The target is a zinc finger CGNR domain-containing protein from Paenibacillaceae.

Target sequence: MDKSPSRNVLGGALWINLANTVRMREHRVTDMLEEPGYLDEWLHDNELHGLNNTAGAASAARRQDLLPELLRLRGVCRLVLEDLDHGGALSDEAFAAMEAEASRLDVALRAERDAQGLPHLITYGQTAVQGVLYPIVRSLFETLASVSSDRIRICEHDDCILHFVDTSKSGKRRWCSMDTCGNRHKAAEFYAKKKQRGH

Starting nanobody, numbered sequentially along the chain: QVQLVETGGGLVQPGGSLRLSCTASGFTGRFFLLTWYRQAPGKQRELVAVIVSSSGKTNYTDSVRGRFTISRDNTKNMVYLQMNSLKPEDTAVYYCNVDGTSSWGQGTQVTVSS

The two are predicted to dock like this:
């Protein structure tokens, strides 16, 4: 079993995972959502393919309807990240874009029983598309309400453009993943120091 | 639709310098990633430089590191590539790109000739 998390979930929040779908791959900037089969992989890794299990997984036709909505929402997520990276606070433009995304949601309430048979009132999307969008938009608002902006960061590795939420106790996380970018940086730093000492 | 216009290319001797510019228009938002690519005859388009708009973080392909500098002007939606110490192997059509989009400009030709 692979214990390292997928690159599709390194952001630590659904909205950041969506923003991270544009990334460095083999020395080029790649929009992963343009890659065949990637949308299904991303939905699976983010546990969105069965979020509204009573509605089932989206059909292929509904996935074609989903992609334009995800691209628009990704644009809002990246606008928010730019504001936080630049000034540490949301601009009026970013908040208006977030508000517009929230106003487009078509959600309803449903009673469900947990494993113990206890009733819970949940919110779900009225369509398969809305079932995917709602939890992403919710994560955006919840993260910004609960996490200091200085904990939402870009990976420090030169070849990486991923963002993440630093949930560590130290607050000093520098890389999207120690198993990849952290180890790459430490290896490069070792060889650079070795060259400086090699006289 | 984003429209990209590259300018600043030309013929230059080895060791010379050029500054490329890219103007982006026809959009209603901000760009996250600004890039320069190049394509030499008979070769695939390759990444040259990237700048993350928010942080100013940059990266370069190894063959241009230390010679080329990517920069941006957020107030004018422009991105630049300063190319110094040009070599014949830098000869290519140069393209800017935003956010990894499939939209491309016409490019600008850079020719480094001895």
């Amino acid at each position: 079993m692979d214990k390292s998390p997928s690159r599709n979930v390194l952001g630590g929040a659904l909205w950041i995972n969506l923003a991270n779908t544009v990334r460095m791959r083999e020395h080029r900037v790649t929009d992963m959502l343009e890659e065949p089969g990637y949308l299904d992989e991303w939905l699976h890794d983010n546990e969105l393919h069965g979020l509204n299990n009573t509605a089932g997984a989206a059909s292929a036709a509904r996935r074609q309807d989903l992609l334009p909505e995800l691209l628009r929402l990704r644009g809002v997520c990246r606008l928010v990240l730019e504001d936080l990276d630049h000034g540490g606070a949301l601009s009026d433009e970013a908040f208006a874009a977030m508000e517009a995304e929230a106003s487009r949601l078509d959600v309803a309430l449903r009673a469900e029983r947990d494993a113990q048979g206890l009733p819970h009132l949940i919110t779900y999307g009225q369509t398969a598309v809305q079932g995917v969008l709602y939890p992403i938009v919710r994560s955006l608002f919840e993260t910004l309400a609960s996490v200091s902006s200085d904990r939402i960061r870009i990976c420090e590795h030169d070849d990486c453009i991923l963002h993440f939420v630093d949930t560590s106790k130290s607050g000093k996380r520098r890389w999207c993943s120690m198993d990849t970018c952290g180890n790459r940086h430490k290896a490069a730093e070792f060889y650079a120091k070795k060259k400086q000492r090699g006289h | 639709q984003v429209q990209l216009v590259e300018t600043g290319g030309g013929l230059v001797q080895p060791g010379g310098s050029l500054r490329l510019s890219c103007t982006a228009s026809g959009f209603t938002g901000r760009f996250f990633l600004l890039t320069w690519y190049r394509q030499a005859p008979g070769k695939q388009r390759e990444l040259v430089a990237v700048i993350v708009s928010s942080s100013g973080k940059t990266n370069y392909t190894d063959s241009v590191r230390g010679r080329f500098t990517i920069s941006r002007d957020n107030t004018k939606n422009m991105v630049y590539l300063q190319m110094n110490s040009l070599k014949p192997e830098d000869t290519a059509v140069y393209y800017c790109n935003v956010d990894g989009t499939s939209s491309w400009g016409q490019g600008t030709q850079v020719t480094v000739s001895s």

Every structure and binding outcome here was computed, not measured.

## Step 1: Gly29→Tyr/Ser55→Gly

The starting binder had no reliable pose, so neither Gly29 in CDR1 nor Ser55 in CDR2 had assignable contacts. The pair was predicted to strengthen the complex greatly and was kept. Tyr29 lay against the target's helical Gly75, Val76, Leu79 and Ala97, while Gly55 only brushed target Asp85. A ring covering that nonpolar patch plausibly helped, though neither substitution was tested alone.

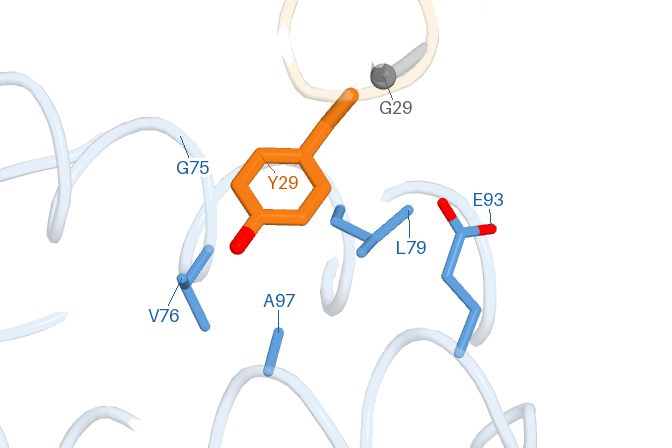
Gly29→Tyr near target Gly75, Val76, Leu79 and Ala97, with old side chains gray, new ones orange and target residues blue. Only one of the repeated predictions is pictured each time, with dashes for its possible hydrogen bonds; the text follows the consensus of the predictions, so the two can differ.

## Step 2: Tyr29→Met/Ser54→Tyr

Tyr29 covered that patch, and Ser54 in CDR2 hydrogen-bonded to target Asp85 and His163. This form performed far worse in prediction than the best design so far. No dependable pose remained; losing the ring, crowding position 54, or both could have been responsible.

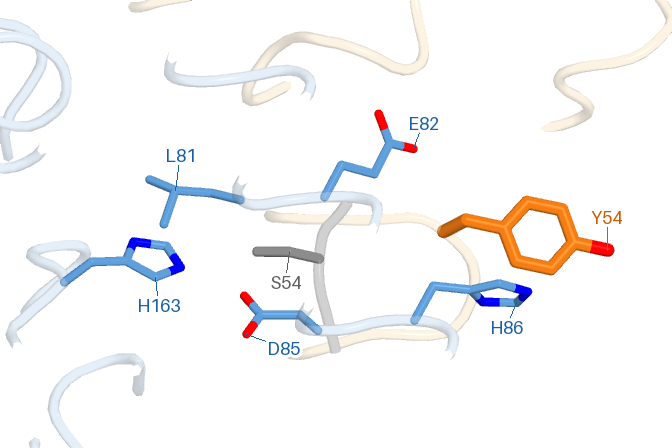
Ser54→Tyr laid onto the earlier pose, near target Glu82, Asp85 and His163.

## Step 3: Phe31→Pro

Phe31 in CDR1 only grazed target Glu82. The variant's modelled grip was tighter than before, and it was kept. Pro31 made no persistent contact, so the interface did not explain the gain. Proline restricts the backbone and may have steadied the loop.

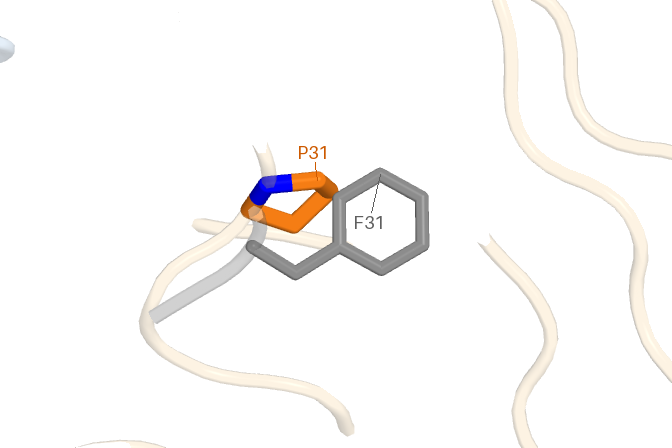
Phe31→Pro, with no target residue close enough to draw.

## Step 4: Phe32→Leu/Asp99→Lys

Phe32 in CDR1 rested on target Arg78, Leu81 and His163, and Asp99 in CDR3 formed a salt bridge with Arg78. Carrying both substitutions, the binder was expected to attach far less firmly. Its pose became uncertain. Lysine probably repelled Arg78, and leucine offered less surface than the ring.

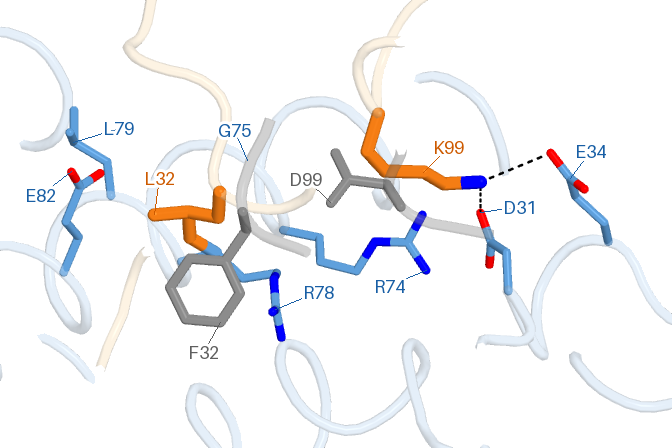
Phe32→Leu/Asp99→Lys near target Asp31, Glu34, Arg78 and Leu79.

## Step 5: Ser53→Thr/Lys57→Leu

In CDR2, Ser53 touched target Glu82, while Lys57 lay on target Ile154 and Asp158 and hydrogen-bonded to the backbone of Cys155, His157 and Cys160. With these substitutions, the binder badly underperformed the best design so far in prediction. No trustworthy pose emerged. Leucine cannot donate lysine's side-chain hydrogen bonds, a likely cost, although threonine may have contributed.

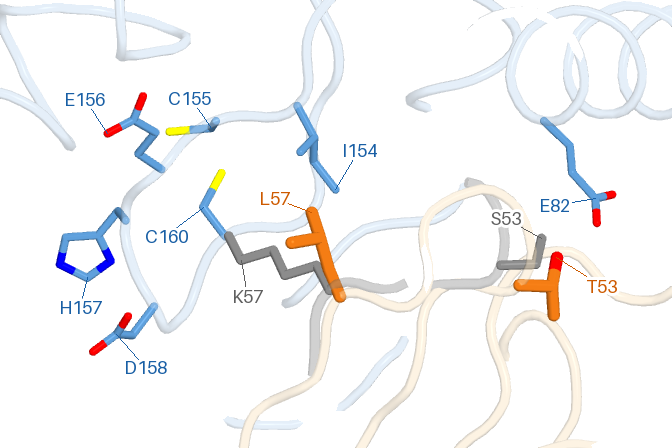
Ser53→Thr/Lys57→Leu laid onto the earlier pose, near target Glu82, Cys155, His157 and Cys160.

## Step 6: Phe32→Arg/Asn59→Ser

Phe32 contacted target Arg78, Leu81 and His163, and Asn59 in CDR2 hydrogen-bonded to target Asp159 and the Asp158 backbone. The pair was expected to leave the complex about as strong, and was not adopted. Ser59 preserved both bonds. Arg32 still lay on Arg78 and Leu81, and added a salt bridge to target Asp85 and a hydrogen bond to His163, perhaps offset by repulsion from Arg78.

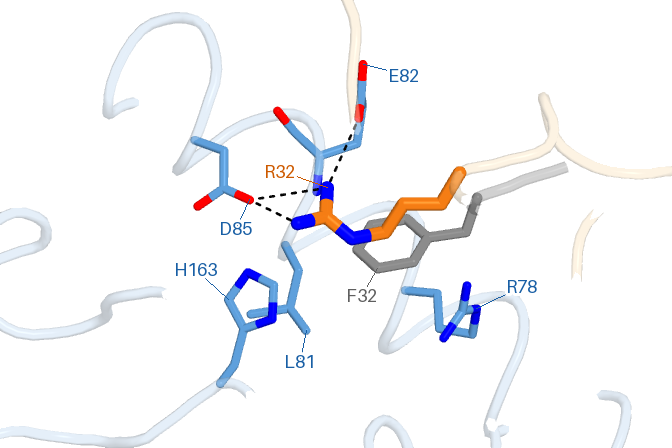
Phe32→Arg among target Arg78, Leu81, Asp85 and His163.

## Step 7: Asp99→Ser/Gly100→Ser

Asp99 paired with target Arg78, and neighbouring Gly100 skimmed target Val22, Val29, Asp31 and Glu34. This form's computed performance fell far below the best design so far. Neither serine held a contact, and binder Phe32, Leu33 and Tyr37 each lost some packing. The missing salt bridge was a likely contributor.

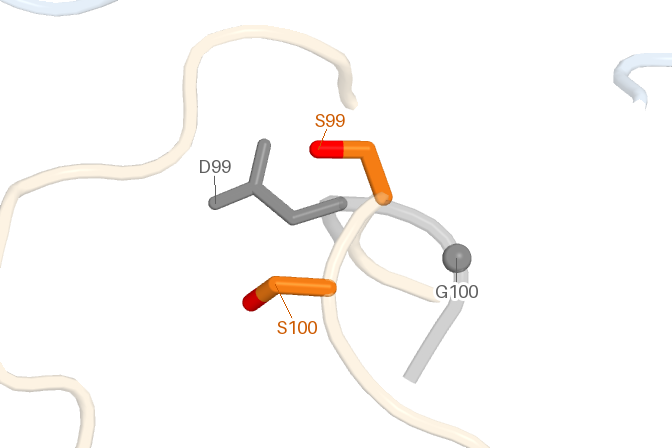
Asp99→Ser/Gly100→Ser, with the old binder laid onto the new pose and no target residue close enough to draw.

## Step 8: Tyr29→Leu

Tyr29 sat on target Gly75, Val76, Leu79 and Ala97. The variant's predicted grip was looser than before. Leu29 found no lasting partner, and although binder Pro31 gained contacts, Phe32 lost target Arg78, Leu81 and His163. This single substitution suggested that hydrophobicity was not enough, and that the broad ring helped seat CDR1.

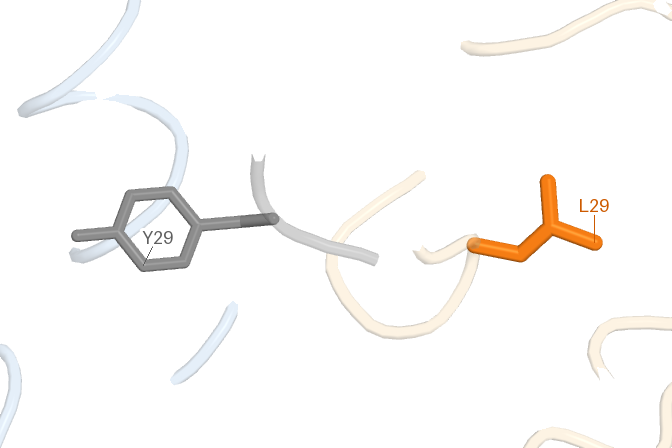
Tyr29→Leu, with the old binder laid onto the new pose and no target residue close enough to draw.

## Step 9: Arg30→Asn/Ser53→His

Arg30 in CDR1 formed salt bridges with target Glu82 and Glu93, and Ser53 also touched Glu82. Carrying this pair, the binder was predicted to attach much less firmly. His53 gained a hydrogen bond to Glu82, but Asn30 made no stable contact. Removing a positive charge from this acidic patch probably outweighed the new bond.

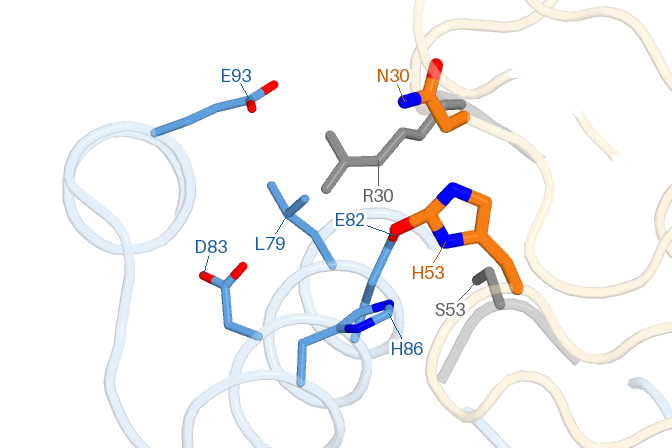
Arg30→Asn/Ser53→His near target Glu82, Asp83, His86 and Glu93.

## Step 10: Ser54→Tyr/Asp99→Gly

Ser54 by now hydrogen-bonded to target His163 and the Leu81 backbone, while Asp99 paired with target Arg78. With both replaced, the modelled binder underperformed the best design so far. Tyr54 leaned on target His86 without those bonds, and Gly99 hardly reached Arg78. Bulk at 54 or lost charge at 99 could explain the decline.

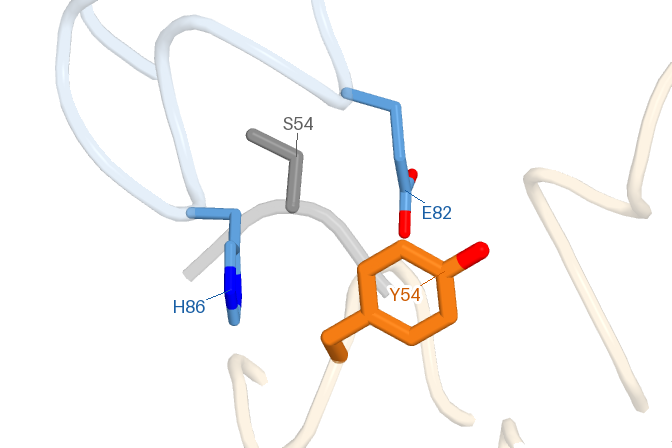
Ser54→Tyr near target Glu82 and His86, with the old binder laid onto the new pose.

## Step 11: Val52→Trp/Gly100→Arg

Val52 in CDR2 nestled against target Ile154 and Ile161, and Gly100 lay lightly over the region around target Val29. The pair was expected to weaken the complex severely. The binder could no longer be placed reliably, perhaps because one or both large side chains lacked room.

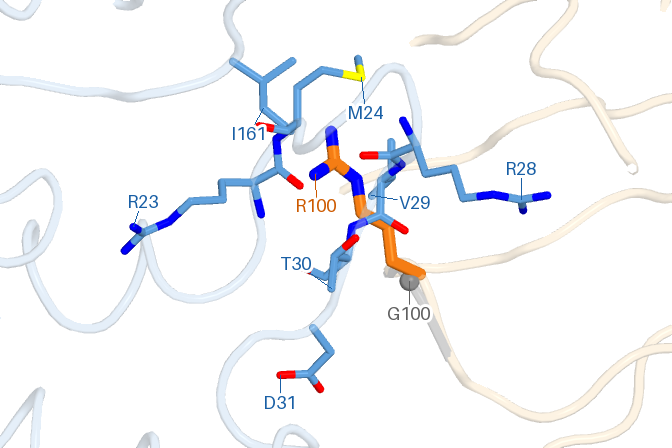
Gly100→Arg laid onto the earlier pose, near target Arg28, Val29, Thr30 and Asp31.

## Step 12: Phe32→Leu/Ser53→Ile

Phe32 rested on target Arg78, Leu81 and His163, and Ser53 on target Glu82. This form was predicted to perform far worse than the best design so far. No convincing pose survived. Leu32 may have lacked the reach of phenylalanine or arginine, and Ile53 may have crowded Glu82, but the effects could not be separated.

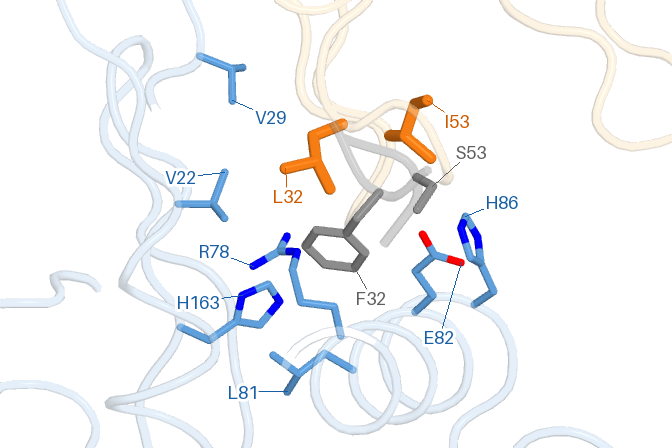
Phe32→Leu/Ser53→Ile near target Arg78, Leu81, Glu82 and His163.

## Step 13: Ser53→Gly/Ser54→Ala

Ser53 touched target Glu82, and Ser54 bonded to target His163 and the Leu81 backbone. The variant's computed grip was tighter, and both substitutions were carried forward. Gly53 scarcely met Glu82, while Ala54 settled against it and target His86. Ser54's hydrogen bonds were apparently dispensable, and small residues may have let the loop fit the helix better.

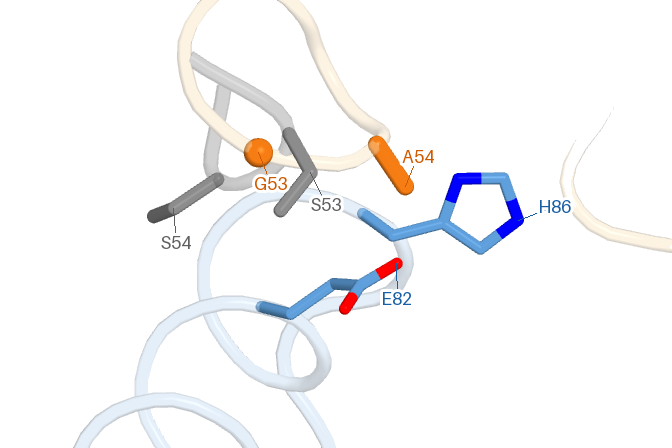
Ser53→Gly/Ser54→Ala near target Glu82 and His86, with the old binder laid onto the new pose.

## Step 14: Leu33→Ala/Asn59→Asp

Leu33 in CDR1 contacted target Val22 and Ile161, and Asn59 bonded to target Asp158 and Asp159. Carrying these substitutions, the binder was expected to attach less firmly. Ala33 made only glancing contacts, and Asp59 lost the hydrogen bonds while placing a negative charge beside both aspartates. Poorer packing and repulsion probably each mattered.

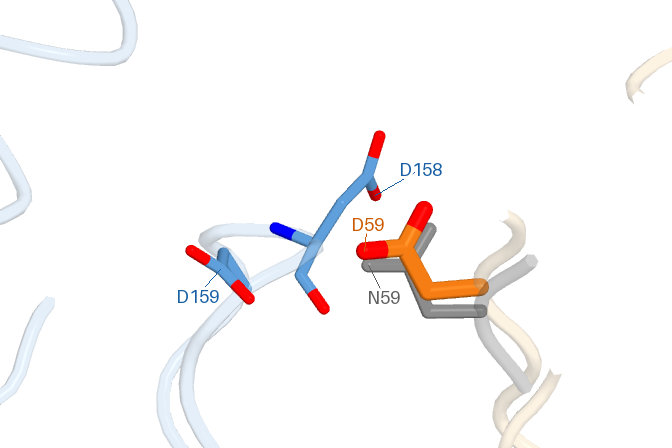
Asn59→Asp beside target Asp158 and Asp159.

## Step 15: Leu33→Ile/Gly100→Ala

Leu33 lay on target Val22 and Ile161, while Gly100 made only faint contacts. With this pair in place, the binder outperformed the best design so far in prediction, and replaced it. Ile33 kept both partners and added target Val29, and Ala100 fitted against target Val29, Thr30 and Asp31. Either or both may have filled small gaps along this strand.

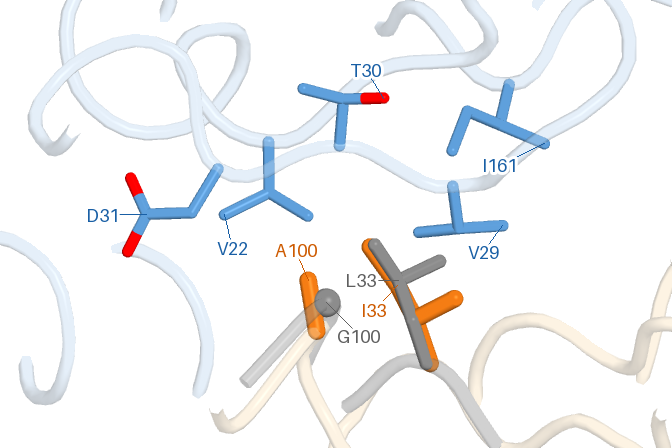
Leu33→Ile/Gly100→Ala against target Val22, Val29, Thr30, Asp31 and Ile161.

## Step 16: Tyr29→Met/Asp99→Tyr

Tyr29 covered the nonpolar helical patch, and Asp99 paired with target Arg78. The substitutions were expected to weaken the complex greatly. Tyr99 touched target Val22 and hydrogen-bonded to Arg78, but could not form a salt bridge. Met29 held no contact and binder Phe32 lost packing, much as with Leu29, so both positions probably contributed.

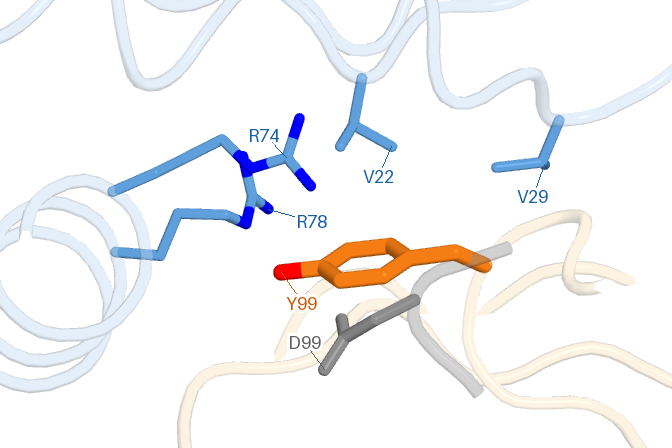
Asp99→Tyr near target Val22, Val29, Arg74 and Arg78.

## What the predictions favor

The overall best design came from step 15 and carried Gly29→Tyr/Phe31→Pro/Leu33→Ile/Ser53→Gly/Ser54→Ala/Ser55→Gly/Gly100→Ala. It was predicted to bind far better than the start, with a confidently modelled interface.

Its sequence: QVQLVETGGGLVQPGGSLRLSCTASGFTYRPFILTWYRQAPGKQRELVAVIVGAGGKTNYTDSVRGRFTISRDNTKNMVYLQMNSLKPEDTAVYYCNVDATSSWGQGTQVTVSS

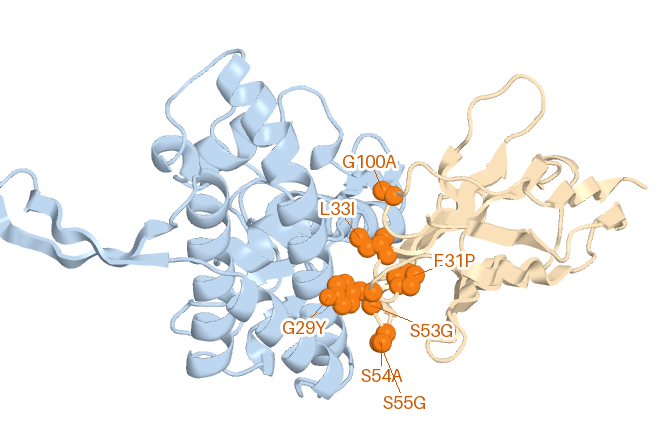
The whole final complex, with the target pale blue, the binder pale orange and side chains that differ from the start as orange spheres.

Along the target's helices, the predictions favored a broad ring at binder position 29 and a long or aromatic side chain at 32. They also favored complementary charges: binder Arg30 facing target Glu82, Asp83 and Glu93, and binder Asp99 facing target Arg78. Small residues suited 53 and 54, and proline suited 31 despite making no lasting contact.

The target's Val22, Val29, Ile154 and Ile161 were best served by branched hydrophobic residues at binder 33 and 52, with alanine at 100. Its Cys155–Cys160 loop favored hydrogen-bond donors, namely lysine at binder 57 and a neutral polar residue at 59. Binder framework residues Tyr37, Arg45, Leu47 and Arg72 also made contacts but were never varied.

Most substitutions came in pairs, so individual preferences remain inferences. With that caveat, the predictions argued against aliphatic residues at 29, leucine at 32 or 57, bulk at 52–54 or 100, a negative charge at 59, and removing the charge at 30 or 99.